# Reshaping a nanobody against a MerR family regulator

The target is a MerR family DNA-binding transcriptional regulator from Actinoplanes, possibly just one domain of it. The site is mostly helical, with neighboring loops, and mixes hydrophobic patches with acidic and basic side chains.

Target sequence: MREGFPAGPAEGLFPISVVTELTGIGAHTLRGYERAGLLCPARTEGGVRRYSGDDLTTVRRVAALSGEGINLSGIRRILALEAELAALRAEIDALRAAQHAGSRKRR

Starting nanobody: QVQLQESGGGLVQAGGSLRLSCAASGSISDDYLVGWYRQAPGKQREFVAISIGEATYYAGSVKGRFTISRDNAKNTVYLQMNSLEPEDTAVYYCNVHDRFNQYWGQGTQVTVSA

Co-folded model of the target and the binder:
Amino acid sequence: MREGFPAGPAEGLFPISVVTELTGIGAHTLRGYERAGLLCPARTEGGVRRYSGDDLTTVRRVAALSGEGINLSGIRRILALEAELAALRAEIDALRAAQHAGSRKRR
Amino acid sequence: QVQLQESGGGLVQAGGSLRLSCAASGSISDDYLVGWYRQAPGKQREFVAISIGEATYYAGSVKGRFTISRDNAKNTVYLQMNSLEPEDTAVYYCNVHDRFNQYWGQGTQVTVSA
Repeated sequence: MREGFPAGPAEGLFPISVVTELTGIGAHTLRGYERAGLLCPARTEGGVRRYSGDDLTTVRRVAALSGEGINLSGIRRILALEAELAALRAEIDALRAAQHAGSRKRR
Repeated sequence: QVQLQESGGGLVQAGGSLRLSCAASGSISDDYLVGWYRQAPGKQREFVAISIGEATYYAGSVKGRFTISRDNAKNTVYLQMNSLEPEDTAVYYCNVHDRFNQYWGQGTQVTVSA
């Protein structure tokens, strides 16, 4: 049996209409974000876009930065830096957890 | 890293109400997507409700009966469930997205008797 879910709201993947309703961002603008490399939504077997919860939060972040007057190229750089920071923080947390696990295994 | 713990489940008669709570170990921002999913025995997990900022979206089967809310000062997400039906019987899971990671709780059982 496959580990993944079929695409759809029941699986935490949402059609563009839900994204536009939740974010207020129109379909044309969302496609612009995708063309700019800011989003990579999943596709159903029929090729229909589906957006994850992470995609929805990204859309809101992009829109907020755009509202501050930052162009899409600048936004892409900001998002990339934010992702690197999050990854480094996760790595630090993992190293700290491994240190605690090692300490508990000692006498 | 954010850990989520659901509470407030239990046994209730049809027509009754329950309020589920989901306590987060870290800060929850208005920019995070918060949500509730449920899984009945032998069925796939299904979407119940989500919220981001002030916007909400509900599965059709619960719209008008369930209300998702959050209190960011308490790092807690809620699901108010009214007019419960036996079909609402399931394990309910809290879910949070912060753009980089997805977090799930362990689940809380809701059982609605006829």

Residues are numbered sequentially along each chain, rather than by an antibody scheme. All structures and binding effects here were computed, not measured. Each mutant was built from the best design so far and compared with it.

## Leucine in place of Ile50, threonine in place of Arg99

With these substitutions, predicted association was disfavored relative to the starting design. Leu50 kept isoleucine's contacts with the target's Phe14 and Leu22. In CDR3, Arg99 had lain along the target's Thr57 and Arg61 and formed a salt bridge with Glu82. The short, neutral threonine only grazed Thr57, making the lost bridge a plausible cause.

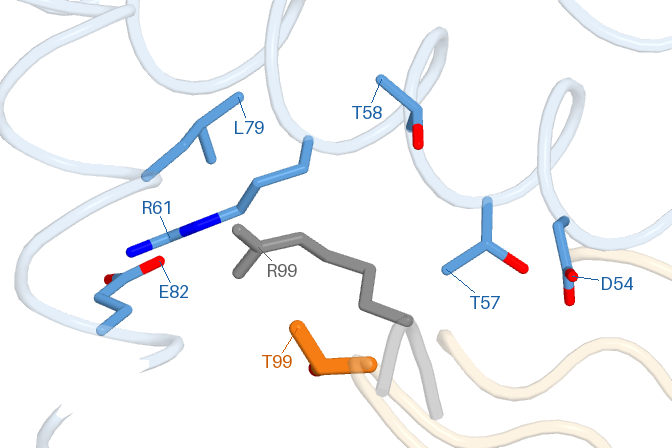
Threonine in place of Arg99 near the target's Thr57, Arg61 and Glu82, with the old side chain gray, the new one orange and target residues blue. The close-ups each come from a single predicted structure, whose polar contacts are dashed; the text follows the consensus of the predictions, so the two can differ.

## Lysine in place of Gly53, histidine in place of Arg99

This mutant showed a large loss in predicted affinity, and could not be placed reliably on the target. The binder's Gly53 had sat beside the target's Arg60, where lysine might be repelled, while histidine was probably too short to reach Glu82.

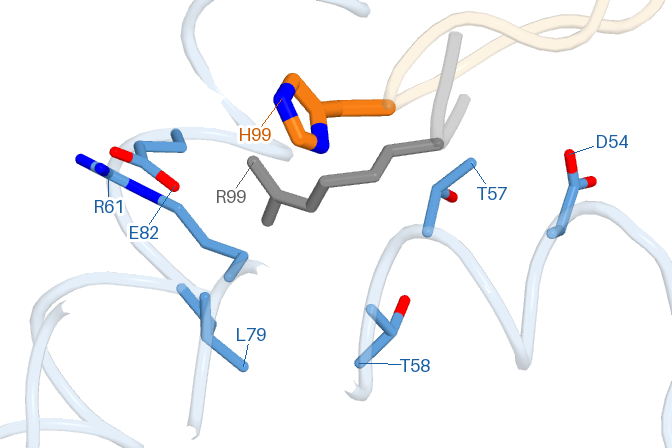
Histidine in place of Arg99, laid onto the earlier pose near the target's Arg61 and Glu82.

## Leucine in place of Ile52, glutamate in place of His97

The modelled result was a severe loss of binding, with no trustworthy pose. Ile52 had rested against the target's Thr57 and Arg60, and leucine preserved its hydrophobic character. His97 had hydrogen-bonded to the target's Asp54, so glutamate may have set acid against acid.

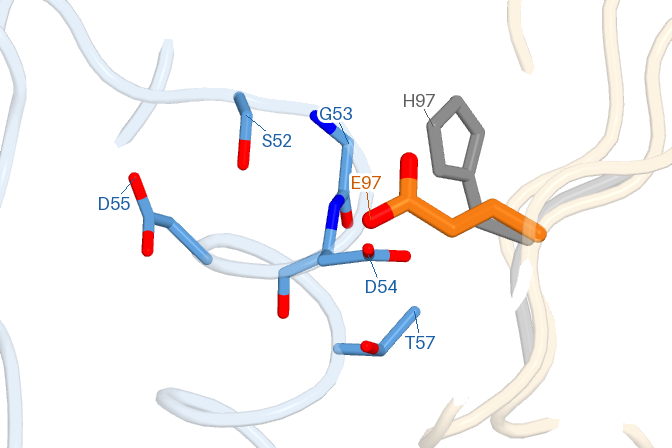
Glutamate in place of His97, laid onto the earlier pose near the target's Gly53 and Asp54.

## Phenylalanine in place of Ile50, tryptophan in place of Phe100

Association was predicted to be strongly disfavored, and the binder's position became uncertain. Ile50 had nestled against the target's Phe14 and Leu22, and Phe100 against Glu82, Ala83 and Ala86. Either larger side chain could have crowded its patch.

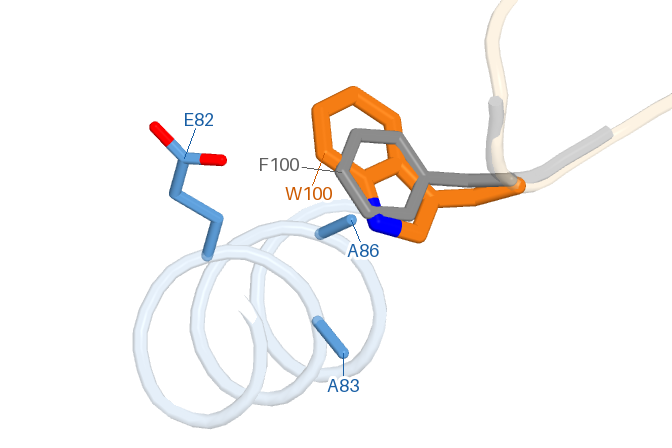
Tryptophan in place of Phe100, with the target's Glu82, Ala83 and Ala86.

## Proline in place of Ile52, glutamate in place of Tyr57

Computed affinity fell sharply, again without a dependable pose. Proline may have distorted CDR2. Glutamate replaced a ring that had covered the target's Val18 and Leu22, and probably brought negative charge close to its Glu21.

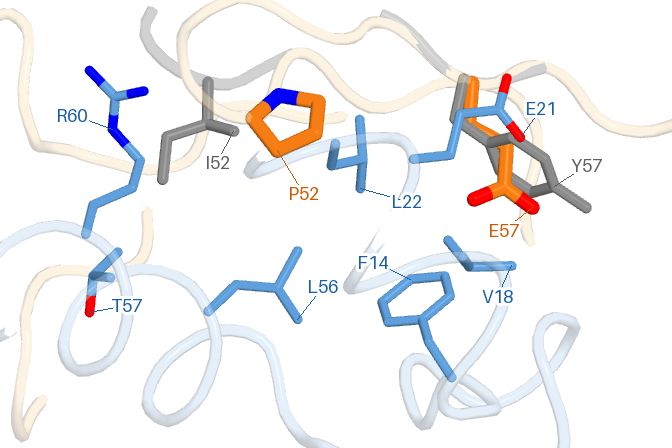
Proline in place of Ile52 and glutamate in place of Tyr57, laid onto the earlier pose near the target's Val18, Glu21, Leu22 and Arg60.

## Aspartate in place of Tyr32, histidine in place of Tyr57

The prediction was an improvement in binding, and both substitutions were carried forward. His57 retained tyrosine's contacts with the target's Val18 and Leu22 and added a hydrogen bond to Glu21, a likely benefit of its polar ring. In CDR1, Tyr32 had made no lasting contact, and Asp32 only brushed the target's Thr57.

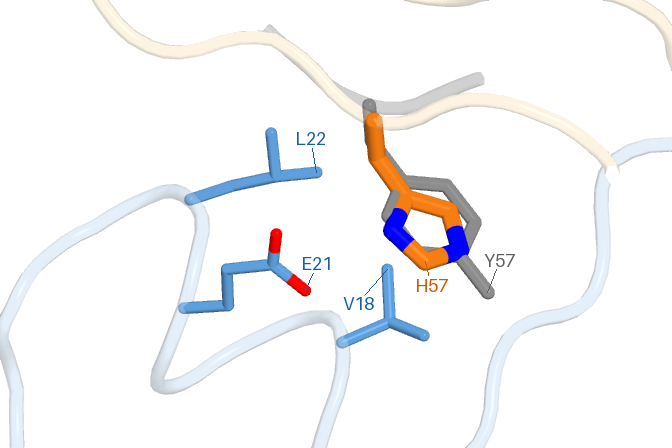
Histidine in place of Tyr57, with the target's Val18, Glu21 and Leu22.

## Phenylalanine in place of Ile52, isoleucine in place of Ala55

Modelled association was less favorable than for the best design so far. Phe52 added the target's Leu56 to isoleucine's contacts with Leu22, Thr57 and Arg60, while Ile55 met Leu22 as alanine had. The contacts did not explain the decline, though the added bulk may have strained CDR2.

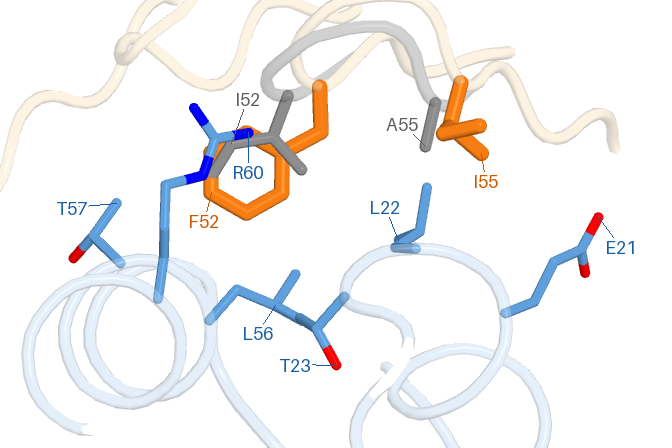
Phenylalanine in place of Ile52 and isoleucine in place of Ala55, near the target's Leu22, Leu56, Thr57 and Arg60.

## Phenylalanine in place of Leu33, threonine in place of Gly53

This pair brought a loss in predicted affinity. Leu33 had touched the target's Gly53 and Leu56, whereas Phe33 left Gly53 for Leu56, Thr57 and Arg60. The binder's Ile52 lost contact with Thr57, suggesting that the ring competed for space. Thr53, like glycine, only skimmed the target's Arg60.

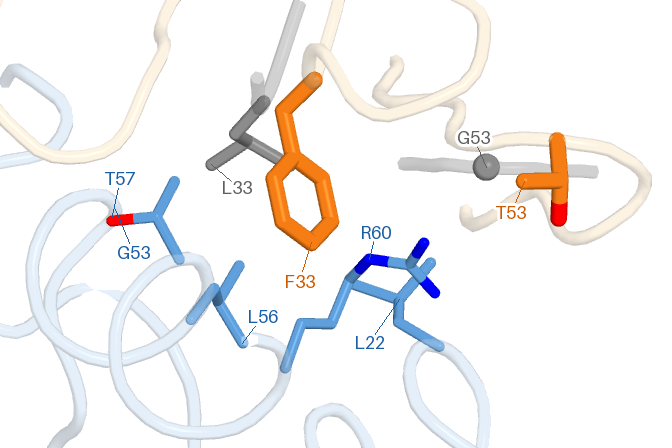
Phenylalanine in place of Leu33 and threonine in place of the binder's Gly53, near the target's Gly53, Leu56, Thr57 and Arg60.

## Histidine in place of Asp31, valine in place of His57

These substitutions weakened computed binding. His31 gave up aspartate's salt bridge with the target's Arg60. Val57 lay against the target's Val18, Glu21 and Leu22 but could not hydrogen-bond to Glu21. Either missing polar interaction could have mattered.

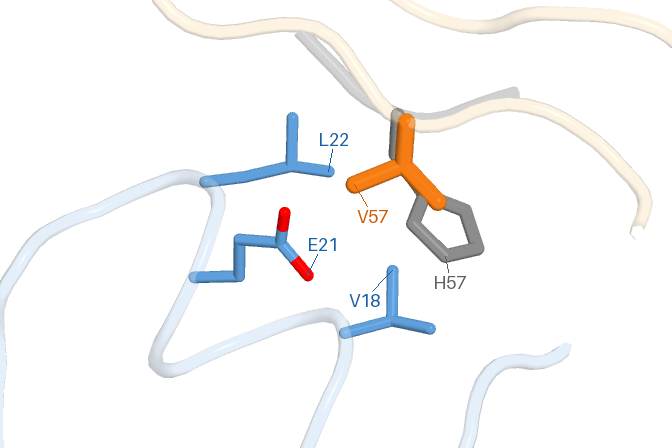
Valine in place of His57, with the target's Val18, Glu21 and Leu22.

## Serine in place of Thr56, lysine in place of Arg99

Predicted association was disfavored for this mutant. Ser56, like threonine, made only glancing contact with the target's Glu21 and Leu22. Lys99 lost arginine's packing and its bridge to Glu82, yet stayed near the target's positive Arg61. Charge alone apparently could not replace arginine's reach and flat guanidinium group.

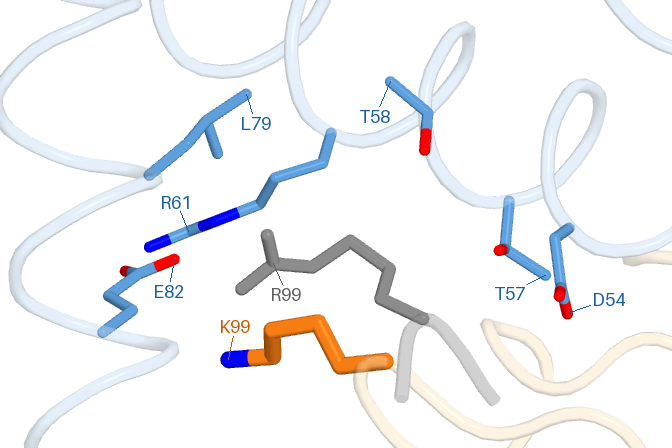
Lysine in place of Arg99, near the target's Thr57, Arg61 and Glu82.

## Tyrosine in place of Asp31, glycine in place of Phe100

The mutant lost affinity in the prediction. Tyr31 leaned on the target's Arg60 and Arg61, but without aspartate's salt bridge. Gly100, having no side chain, left Glu82, Ala83 and Ala86 uncovered. Both changes plausibly contributed.

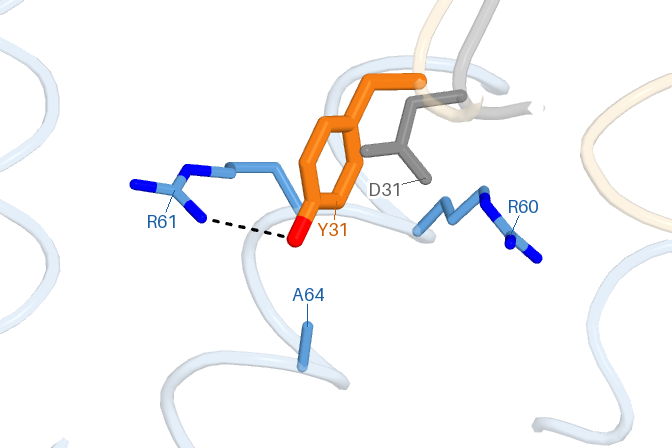
Tyrosine in place of Asp31, with the target's Arg60, Arg61 and Ala64.

## Aspartate in place of Tyr58, arginine in place of His97

Modelled binding improved, and this mutant became the best design so far. His97 had touched the target's Gly53 and hydrogen-bonded to the backbone of Asp54. Arg97 lay against both and formed a salt bridge with Asp54, and the binder's Asp30 gained a backbone hydrogen bond to the target's Arg60. Neither residue at binder position 58 made steady contact, so arginine was the likelier contributor.

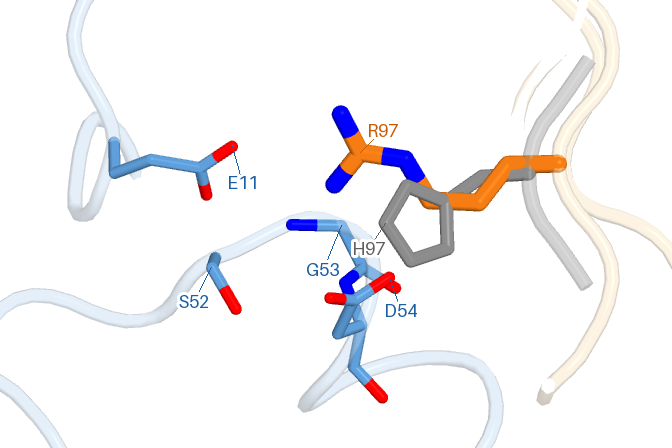
Arginine in place of His97, near the target's Gly53 and Asp54.

## Tyrosine in place of Leu33, serine in place of Ala55

Computed association was less favorable with this pair. Tyr33 kept leucine's contacts and also reached the target's Phe14, while Ser55 added a hydrogen bond to the backbone of Leu22. These gains did not explain the outcome, though the binder's Asp30 lost its hydrogen bond to the target's Arg60.

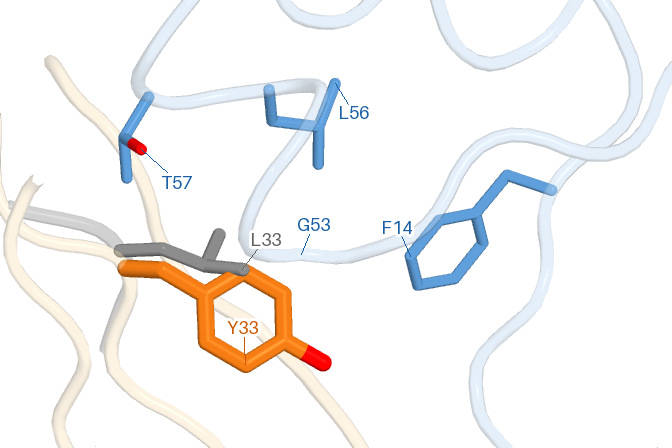
Tyrosine in place of Leu33, near the target's Phe14, Gly53 and Leu56.

## Glutamine in place of Ile52, methionine in place of Phe100

Predicted affinity dropped steeply, and the pose shifted. Ile52 had by then spanned the target's Leu22, Leu56, Thr57 and Arg60, but Gln52 kept only Arg60, perhaps because an amide suited the hydrophobic patch poorly. Met100 held the target's Glu82 and Ala86 but lost Ala83.

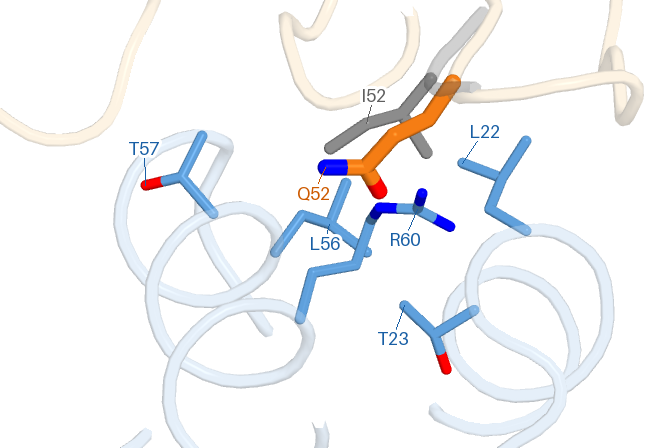
Glutamine in place of Ile52, near the target's Leu22, Leu56, Thr57 and Arg60.

## Valine in place of Ile52, threonine in place of Arg99

The computed result was a large loss of binding, with the binder displaced. Val52 retained the target's Leu22 and Arg60 but lost Leu56 and Thr57. Thr99 touched Arg61 and gave up the bridge to Glu82. Shortening both side chains probably loosened CDR2 and CDR3 together.

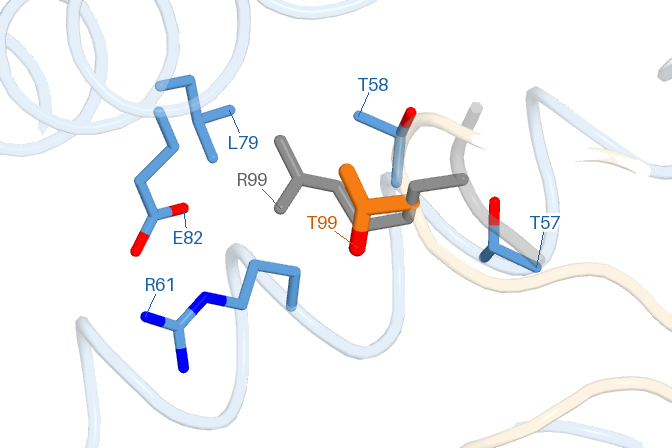
Threonine in place of Arg99, near the target's Thr57, Arg61 and Glu82.

## Leucine in place of Ile52, alanine in place of Thr56

Predicted association was favored over the best design so far, and both substitutions were kept. Leu52 retained the target's Leu56 and Arg60 while releasing Leu22 and Thr57, and the binder's Asp31 settled against Arg60. Ala56 remained peripheral, as threonine had been. The contacts offered no clear explanation, but leucine's success here suggested that Glu97 had driven the earlier loss.

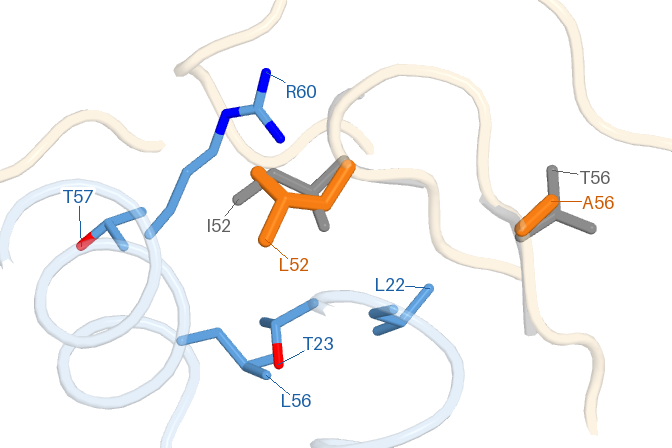
Leucine in place of Ile52 and alanine in place of Thr56, near the target's Leu22, Leu56, Thr57 and Arg60.

## The resulting design

That last mutant was the best overall, with a confidently modelled interface and far better predicted binding than the start. It carried Asp32, Leu52, Ala56, His57, Asp58 and Arg97.

Final sequence: QVQLQESGGGLVQAGGSLRLSCAASGSISDDDLVGWYRQAPGKQREFVAISLGEAAHDAGSVKGRFTISRDNAKNTVYLQMNSLEPEDTAVYYCNVRDRFNQYWGQGTQVTVSA

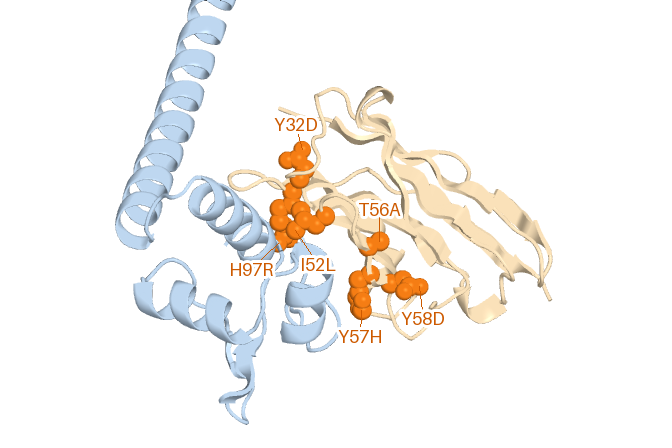
The final complex, with the target pale blue, the binder pale orange and the side chains that differ from the start as orange spheres.

## What this target wants

Substitutions came in pairs, so individual preferences are inferences. The predictions favor matched charges: the binder's Asp31 against the target's Arg60, Arg97 against Asp54, and Arg99 against Glu82. They also favor histidine at binder position 57, covering the target's Val18 while hydrogen-bonding to Glu21.

Between these anchors, they favor modest hydrophobic side chains on the binder: Leu33 and Leu52 against the target's Leu56, and Ile50 and Ala55 against Leu22. The binder's Phe47 covers the target's Phe14, and Phe100 suits the flat patch at Ala83 and Ala86.

The predictions argue against glutamate at binder positions 57 or 97, replacing Asp31 or Arg99, and polar or shortened side chains at 52. They also discourage larger rings at 33, 50, 52 or 100, even where these add contacts.